Designing an antibody Fv against Alteribacter thioredoxin

The target is the thiol reductase thioredoxin from Alteribacter: MIKQNRRTVVFVHTAMCGTCRLAERFLTIVEPMFENVTVVKADISFFPALAGEHKIESVPCVLYFIDGNRVDRQYAVHSVSYLYDTFSRFTTAKEDHT

The starting Fv, with its heavy chain (HC) and light chain (LC) each numbered sequentially, is: VH: QVQLQQPGAELVKPGASVKLSCKASGYNFAYSFMHWVKQRPGHGLEWIGEILPIRGKTNYNEKIQKKATLTADKSSSTAFMQLSSLTSEDSAVYYCARDDELLYLDVWGAGTTVTVSS VL: DILLTQSPAILSVSPGERVSFSCRASQSIESWLHWYQQRTNGSPRLLIKYATTLESGIPSRFSGSGSGTDFTLSINSVESEDIANYYCQQVFSDPLTFGSGTKLEIK

The two are predicted to dock like this:
């Protein structure tokens, strides 16, 4: 079930964060360009364990998972183009089993 | 050049509906947000909502009574706003405006003046 | 809802004078504020984005300053073509809101 070659992107954010609003808008544009990716949002104030587990030091932060394993972590969400490039690599890459 | 074309005026009867159009040119319509803004005579600007055409995703101003339904037709590069159950309070100029992903409105249509009159 | 209070409602100045428009937010919006110009019978025109950044094609006599709750639009030498209403807009939190506007008149 959790090993179904599922690609999940977790957008980690908080309230009252202008850069989080821009990052969310960029993700909203990019997500429909990739059919095999699920984007979910997580407010870090409700999920503090997530910060420790993935060493999240600031928001916005984007986590990339293949079959439940984190394969990337990204803070600098600069543009739609930047996210598109990341999603492209993410959807064509095989998971490292580390 | 980026342009947004809106019809100049619409005359409608109370209780009816009207569908306002905003035809975009000069940019990638599907991947930019389109906003709608109301301006009543003697009043300021009121944000109605936005749509992202590629997704059909809408976000409405939840602090005002919902009168508007936003849609977009990617093949004609046209955004639409349908206003329903019209009253005299809906008489206003309605603008469409482009937000090229960065949360500012850099291009505006000329506005459509809606007049609700018997 | 973030309320934007613009003052004064009307500014009357002579050509060539410096003028400043005030916009105050009901809570901190950092620098997520824009300024628009609307001439009589015209549509709004973006002047300043993110409190301080001049939009391309806007004359350099316009400038913006401030952050947090207090914001200022300035024209360092007013020209007759600057007769208009001026609106601030916040984009920090939904719903997006505009100030009530300040009308600039030339004596």
């Amino acid at each position: 079930m959790i090993k179904q070659n599922r690609r999940t992107v977790v957008f980690v954010h908080t309230a009252m964060c202008g850069t989080c609003r821009l990052a969310e808008r960029f993700l909203t544009i990019v997500e429909p360009m990739f059919e095999n990716v699920t984007v979910v949002k997580a407010d870090i104030s409700f999920f503090p364990a997530l910060a420790g587990e993935h060493k999240i030091e600031s928001v916005p932060c984007v986590l990339y998972f293949i079959d439940g394993n984190r394969v990337d972590r990204q803070y600098a969400v600069h543009s739609v183009s930047y996210l598109y490039d990341t999603f492209s690599r993410f959807t064509t890459a095989k998971e490292d089993h580390t | 050049q980026v342009q947004l074309q809106q019809p100049g005026a619409e005359l409608v009867k109370p209780g009816a509906s009207v569908k306002l159009s905003c035809k975009a040119s000069g940019y990638n319509f599907a991947y930019s947000f389109m906003h709608w803004v109301k301006q009543r005579p003697g009043h300021g600007l009121e944000w109605i909502g936005e749509i992202l055409p590629i997704r059909g995703k809408t976000n409405y101003n939840e602090k005002i009574q919902k009168k508007a339904t936003l849609t977009a037709d990617k093949s004609s590069s046209t955004a639409f706003m349908q206003l329903s159950s019209l009253t005299s309070e809906d008489s206003a100029v309605y603008y469409c405006a482009r937000d090229d992903e960065l949360l500012y409105l850099d291009v505006w249509g000329a506005g459509t003046t809606v007049t609700v009159s018997s | 809802d973030i309320l934007l209070t613009q003052s004064p409602a009307i500014l009357s100045v002579s050509p060539g004078e410096r003028v400043s428009f005030s916009c105050r937010a009901s809570q901190s919006i950092e620098s997520w504020l824009h300024w628009y110009q609307q001439r009589t019978n015209g549509s709004p025109r973006l002047l300043i984005k993110y409190a301080t950044t001049l939009e391309s094609g806007i004359p350099s006599r316009f400038s913006g300053s401030g952050s947090g709750t207090d914001f200022t639009l300035s024209i360092n030498s007013v020209e007759s073509e600057d007769i208009a209403n001026y609106y601030c807009q916040q984009v920090f939190s939904d719903p997006l809101t505009f100030g009530s506007g300040t009308k600039l008149e030339i004596k």

Every structure here is computed, and the effect of each swap is inferred from those models rather than measured.

Trial 1. We begin with Y to N at HC position 31 and D to Y at LC position 94. Predicted affinity drops sharply. In the starting design, HC Y31 in CDR-H1 rests on the target's hydrophobic I29 and M33, while LC D94 in CDR-L3 forms a salt bridge with target R21. Losing both the ring and the charge leaves no reliable model of the complex, and we cannot divide the blame.

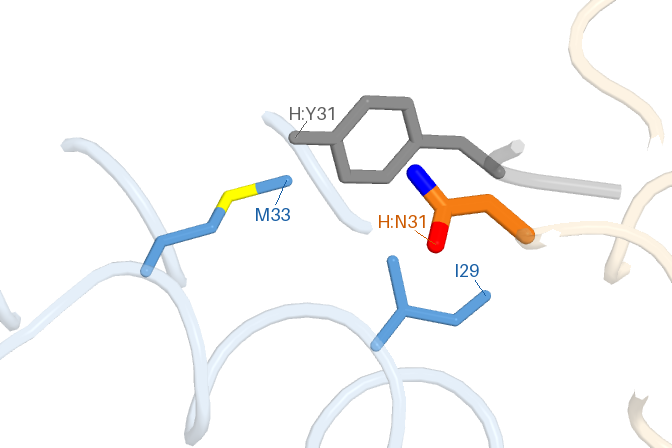
Y to N at HC position 31 beside target I29 and M33, with the old side chain gray, the new one orange and target residues blue. Only one of the repeated predictions is pictured each time, with dashes for its possible hydrogen bonds; the text goes by what most predictions agree on, which may be fewer bonds.

Trial 2. Here is the binder carrying E to W at LC position 30, which roughly matches the running best in predicted binding. This CDR-L1 glutamate only grazes target G18, and the tryptophan finds no lasting contact. LC W32 loses target T19 and LC F92 loses target G18, apparently at little cost. We keep the starting design.

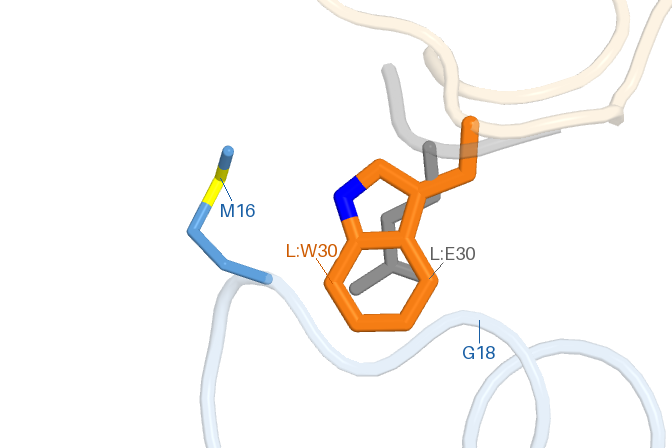
E to W at LC position 30, near target M16 and G18.

Trial 3. With K to L at HC position 57 and L to W at HC position 103, the binder is expected to bind more tightly than the running best. HC position 57, in CDR-H2, only brushes target T28 either way. In CDR-H3, the tryptophan keeps the leucine's contacts with target L22 and R25 and adds R21. A broad ring suits arginine side chains, though this trial cannot separate the swaps. Both carry forward.

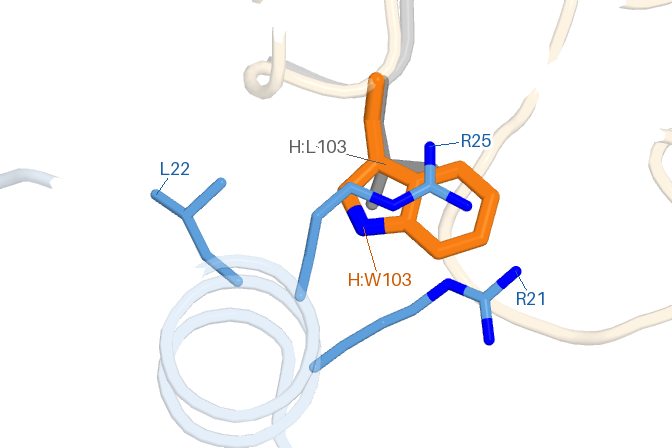
L to W at HC position 103, with target R21, L22 and R25.

Trial 4. Next come L to M at HC position 52 and V to L at LC position 91, and predicted affinity goes down. The CDR-H2 methionine lies against target T28 and I29, as the leucine does, and LC position 91 keeps its backbone hydrogen bond to target R21. HC Y31 trades target I29 for P32, but these small changes do not clearly explain the loss.

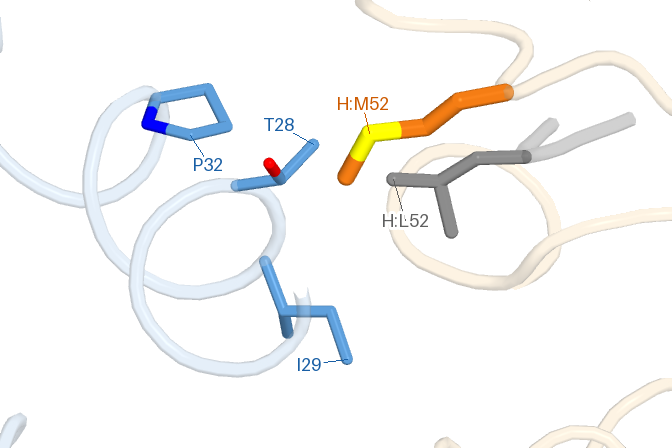
L to M at HC position 52, with target T28, I29 and P32.

Trial 5. Now take the binder carrying Y to G at HC position 31, which underperforms the running best in modelled binding. The tyrosine covers target I29 and M33, whereas glycine hardly reaches I29. HC R55 also loses a hydrogen bond to the backbone of target T28. This hydrophobic patch seems to want a substantial side chain over it.

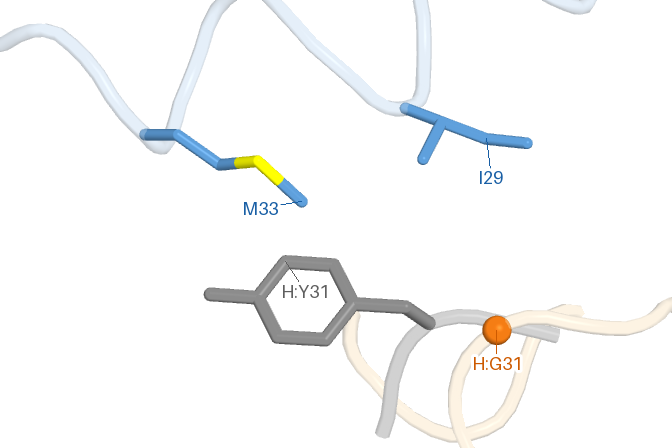
Y to G at HC position 31, with target I29 and M33.

Trial 6. The binder with Y to S at LC position 50 is predicted to bind less tightly than the running best. This CDR-L2 tyrosine makes only glancing contact with target L22, and serine makes none that persists. Yet LC F92 loses target M16 and G18, and HC Y31 loses target I29. The ring may help position the binding loops.

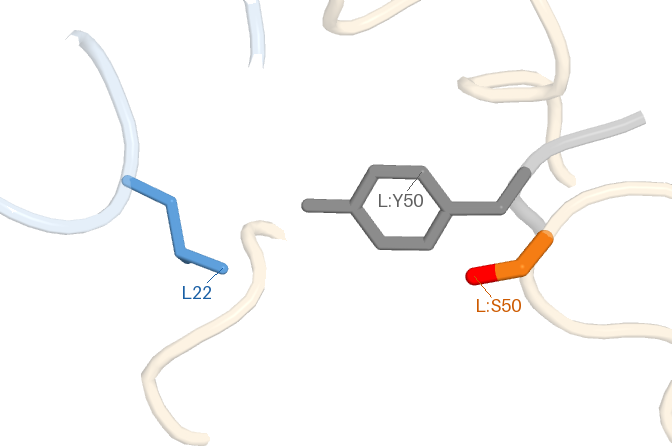
Y to S at LC position 50, near target L22.

Trial 7. For R to F at HC position 55, computed affinity falls. This CDR-H2 arginine forms a salt bridge with target E31, hydrogen-bonds to the T28 backbone and leans on T28 and P32. Phenylalanine can make neither polar bond, and the pose shifts, placing it against target M33, V80 and Y84. HC Y31 and HC L52 lose their usual partners, and fresh contacts elsewhere do not compensate. The arginine probably holds the binder in register.

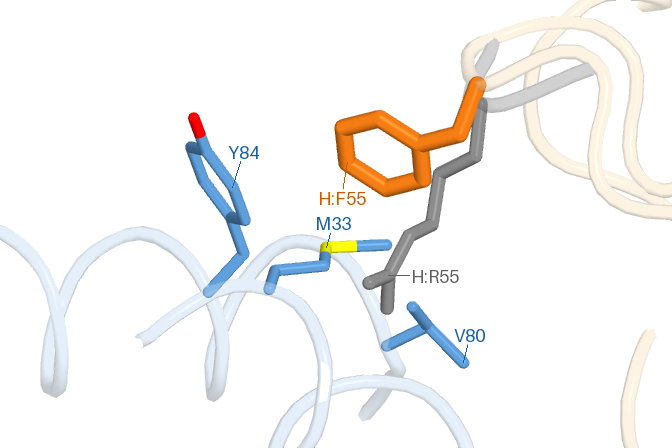
R to F at HC position 55, with the old binder laid onto the new pose, beside target M33, V80 and Y84.

Trial 8. Here the binder carries L to I at HC position 52, and it trails the running best in predicted binding. Leucine sits against target T28 and I29, but isoleucine only skims T28, and HC R55 loses both its packing and its hydrogen bond there. The two side chains are the same size, so isoleucine's branch near the backbone may be the difficulty.

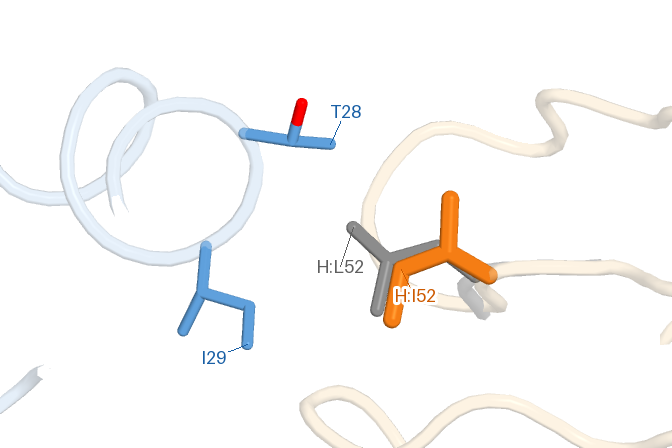
L to I at HC position 52, with target T28 and I29.

Trial 9. With L to Y at HC position 57 and D to N at HC position 99, we expect far weaker binding than from the running best. HC L57 is peripheral, just reaching target T28, whereas HC D99 in CDR-H3 forms a salt bridge with target R25. The variant yields no dependable pose. The lost charge is the natural suspect, but the tyrosine could contribute.

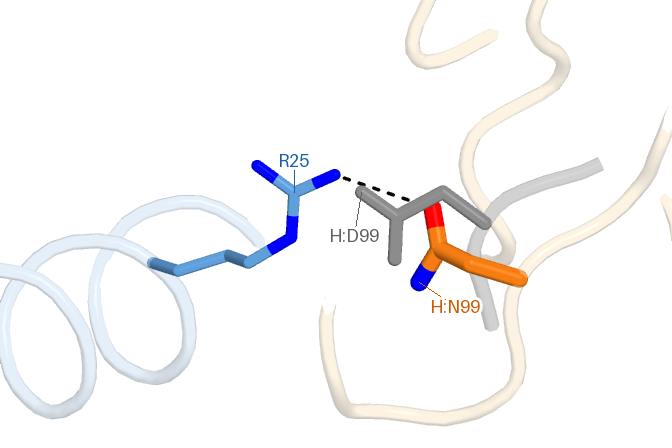
D to N at HC position 99, with target R25.

Trial 10. Predicted affinity for the variant with E to D at HC position 101 goes up. Both acids rest against target F26 and V80 from CDR-H3, and the one new contact is elsewhere, between LC W32 and target R21. Perhaps the shorter side chain fits this hydrophobic surface more comfortably, though the contacts do not settle it. This becomes the running best.

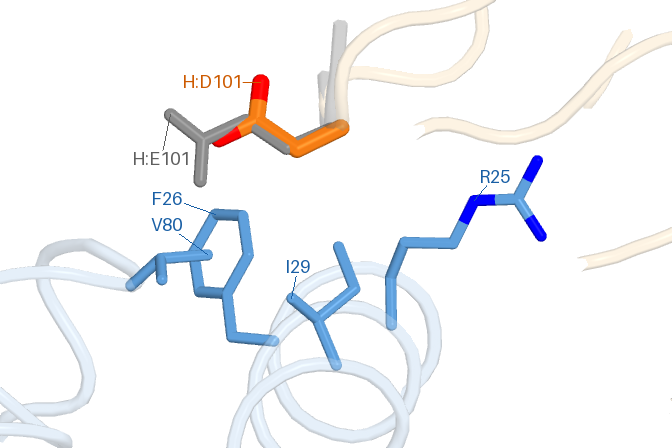
E to D at HC position 101, with target R25, F26, I29 and V80.

Trial 11. Consider the binder carrying W to S at HC position 103, which falls far below the running best in modelled binding. Serine hydrogen-bonds to target R21 and R25, the arginines the tryptophan now lies against. Meanwhile LC W32 trades target R21 for T19, and LC F92 loses its backbone hydrogen bond to R21. Those new polar bonds appear to be a poor substitute for the ring.

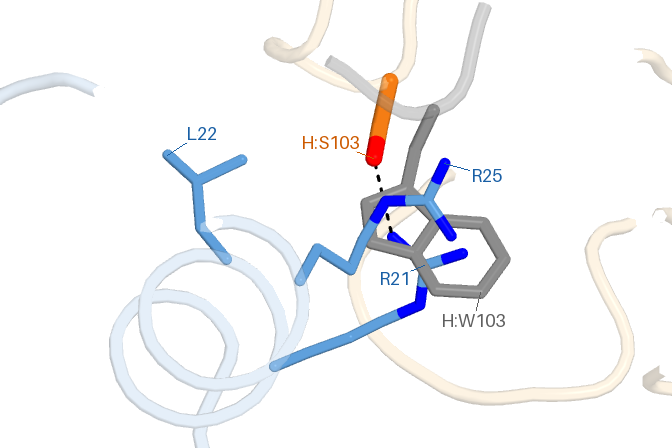
W to S at HC position 103, with target R21, L22 and R25.

Trial 12. The binder with F to E at HC position 33 and I to M at HC position 54 is expected to bind much less tightly than the running best. HC F33 in CDR-H1 covers target R25 and I29, and HC I54 in CDR-H2 meets target P32. No trustworthy pose emerges after the swaps. A charge beside I29 could be costly, but neither swap is tested alone.

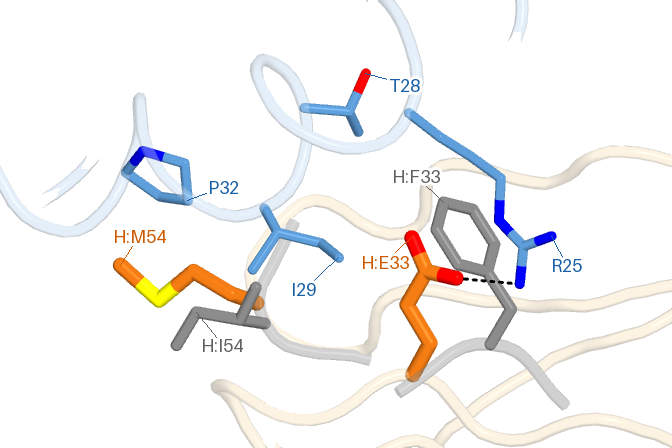
F to E at HC position 33 and I to M at HC position 54, with target R25, T28, I29 and P32.

Trial 13. With D to E at LC position 94, predicted affinity goes down steeply. Both residues form the salt bridge with target R21, so the contacts do not account for the loss. One possibility is that the longer, more flexible glutamate holds that arginine less favorably.

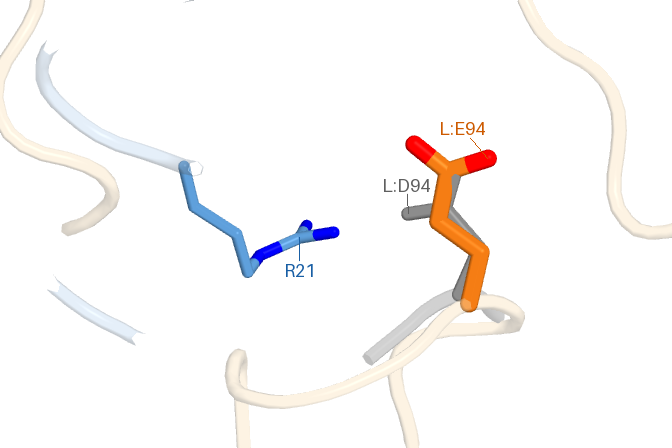
D to E at LC position 94, with target R21.

Trial 14. We return to L to I at HC position 52, now alongside HC D101, and it underperforms the running best in computed binding. Leucine here contacts target T28, while isoleucine contacts I29 instead. HC D101 gains target I29 and HC W103 gains L22, but LC W32 loses R21 and HC R55 again loses T28. That repeated disturbance points to isoleucine's shape.

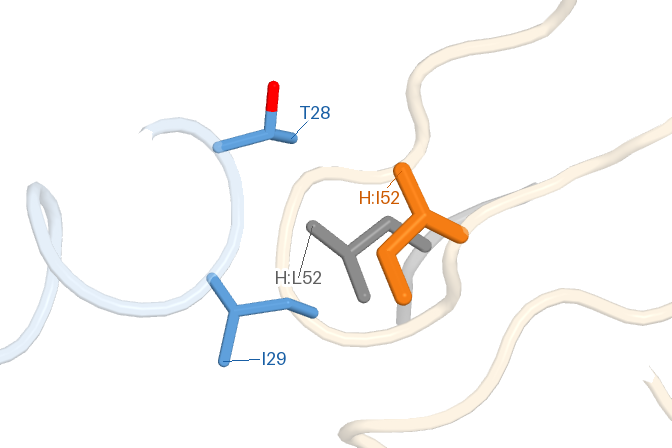
L to I at HC position 52, beside target T28 and I29.

Trial 15. The binder with W to L at HC position 103 is predicted to bind far more weakly than the running best. Leucine reaches target R21 and R25 and adds L22, yet LC W32 and LC F92 lose their hold on R21, as they do with serine. This reversal isolates the tryptophan's value in the current design, where it may present R21 to the LC.

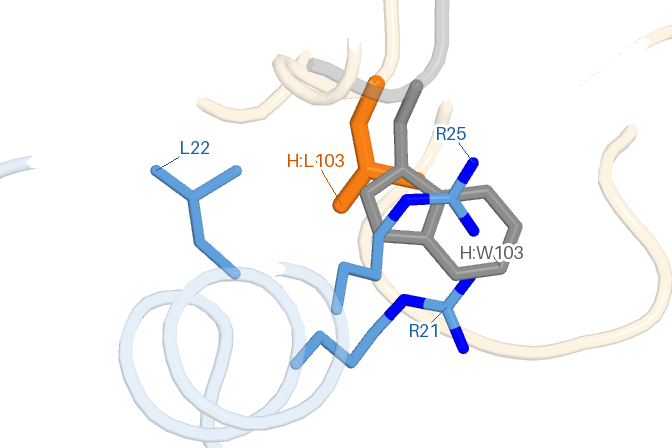
W to L at HC position 103, with target R21, L22 and R25.

Trial 16. For D to N at HC position 99 together with F to H at LC position 92, predicted affinity plunges. HC D99 pairs with target R25, while LC F92 in CDR-L3 covers target M16 and G18 and bonds to R21 through its backbone. The variant has no credible pose. Both trials that neutralize HC D99 end this way, though each includes another swap.

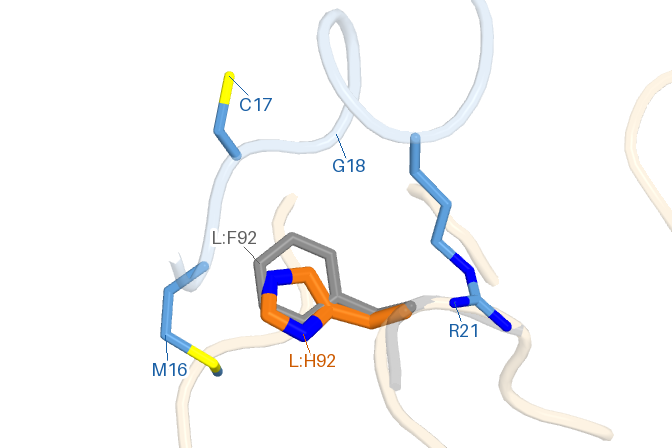
F to H at LC position 92, with the variant laid onto the earlier design's pose, beside target M16, C17, G18 and R21.

Trial 17. Here is the binder carrying W to F at LC position 32, which outperforms the running best in predicted binding. The smaller CDR-L1 ring keeps the contacts with target G18, R21 and L22, and LC E30 gains a hydrogen bond to the G18 backbone. Less bulk may let the loop settle closer. We carry this swap forward.

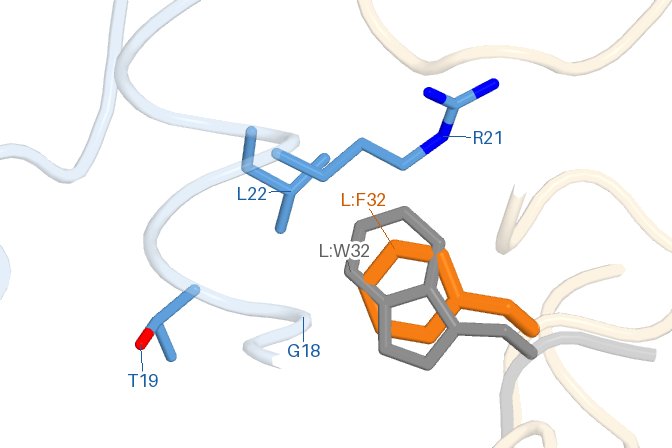
W to F at LC position 32, with target G18, T19, R21 and L22.

Trial 18. With L to M at HC position 52 on its own, the binder is expected to bind about as tightly as the running best. Methionine keeps target T28 and adds I29. HC F33 gains target T28, HC Y31 trades I29 for P32, and HC D101 loses F26, so gains and losses seem to cancel. The leucine stays. This tolerance casts suspicion on LC L91 in trial 4, although the backgrounds differ.

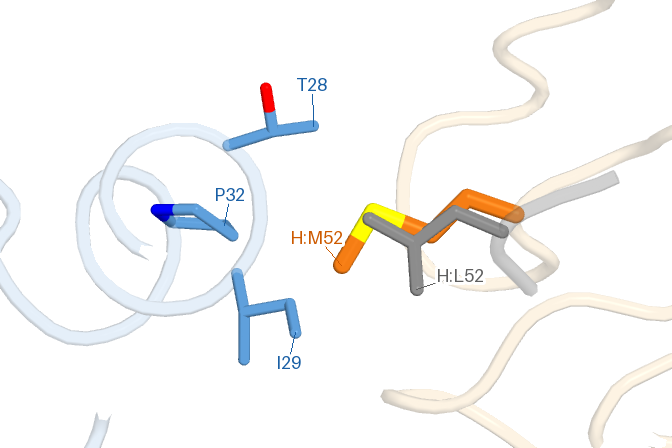
L to M at HC position 52, beside target T28, I29 and P32.

The best design overall comes from trial 17 and carries HC L57, HC D101, HC W103 and LC F32. It has a confidently modelled interface and is predicted to bind far better than the starting Fv: VH: QVQLQQPGAELVKPGASVKLSCKASGYNFAYSFMHWVKQRPGHGLEWIGEILPIRGLTNYNEKIQKKATLTADKSSSTAFMQLSSLTSEDSAVYYCARDDDLWYLDVWGAGTTVTVSS VL: DILLTQSPAILSVSPGERVSFSCRASQSIESFLHWYQQRTNGSPRLLIKYATTLESGIPSRFSGSGSGTDFTLSINSVESEDIANYYCQQVFSDPLTFGSGTKLEIK

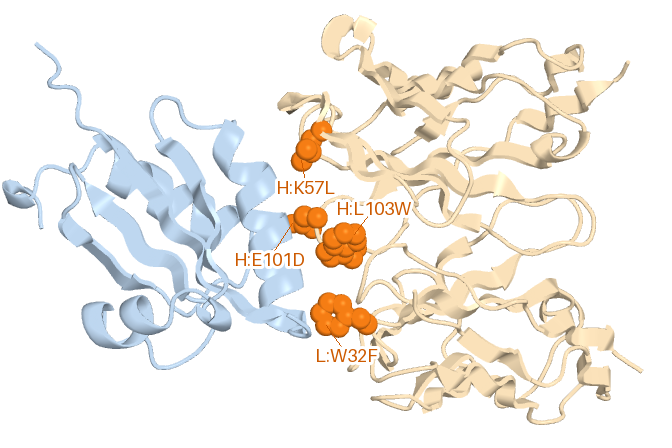
The whole final complex, with the target pale blue, the binder pale orange and side chains that differ from the start as orange spheres.

So what does this target want? The predictions favor acids and aromatic rings around its helical arginines, R21 and R25. HC E50 and HC D99 pair with target R25, LC D94 pairs with target R21, and HC W103 spans both. The backbones of LC V91 and LC F92 also bond to target R21, while LC position 32 does better with phenylalanine than with tryptophan.

Around that core, the models favor HC Y31 over target I29 and M33, leucine or methionine at HC position 52 against target T28, and HC R55 opposite target E31. They prefer aspartate at HC position 101, beside HC L102 on target F26, and they retain HC F33, HC I54 and LC Y50.

The predictions argue against shrinking HC W103, stripping the rings from HC Y31 or LC Y50, putting isoleucine at HC position 52, trading HC R55 for phenylalanine or lengthening LC D94. Neutralizing HC D99 also looks risky, on the evidence of paired swaps only.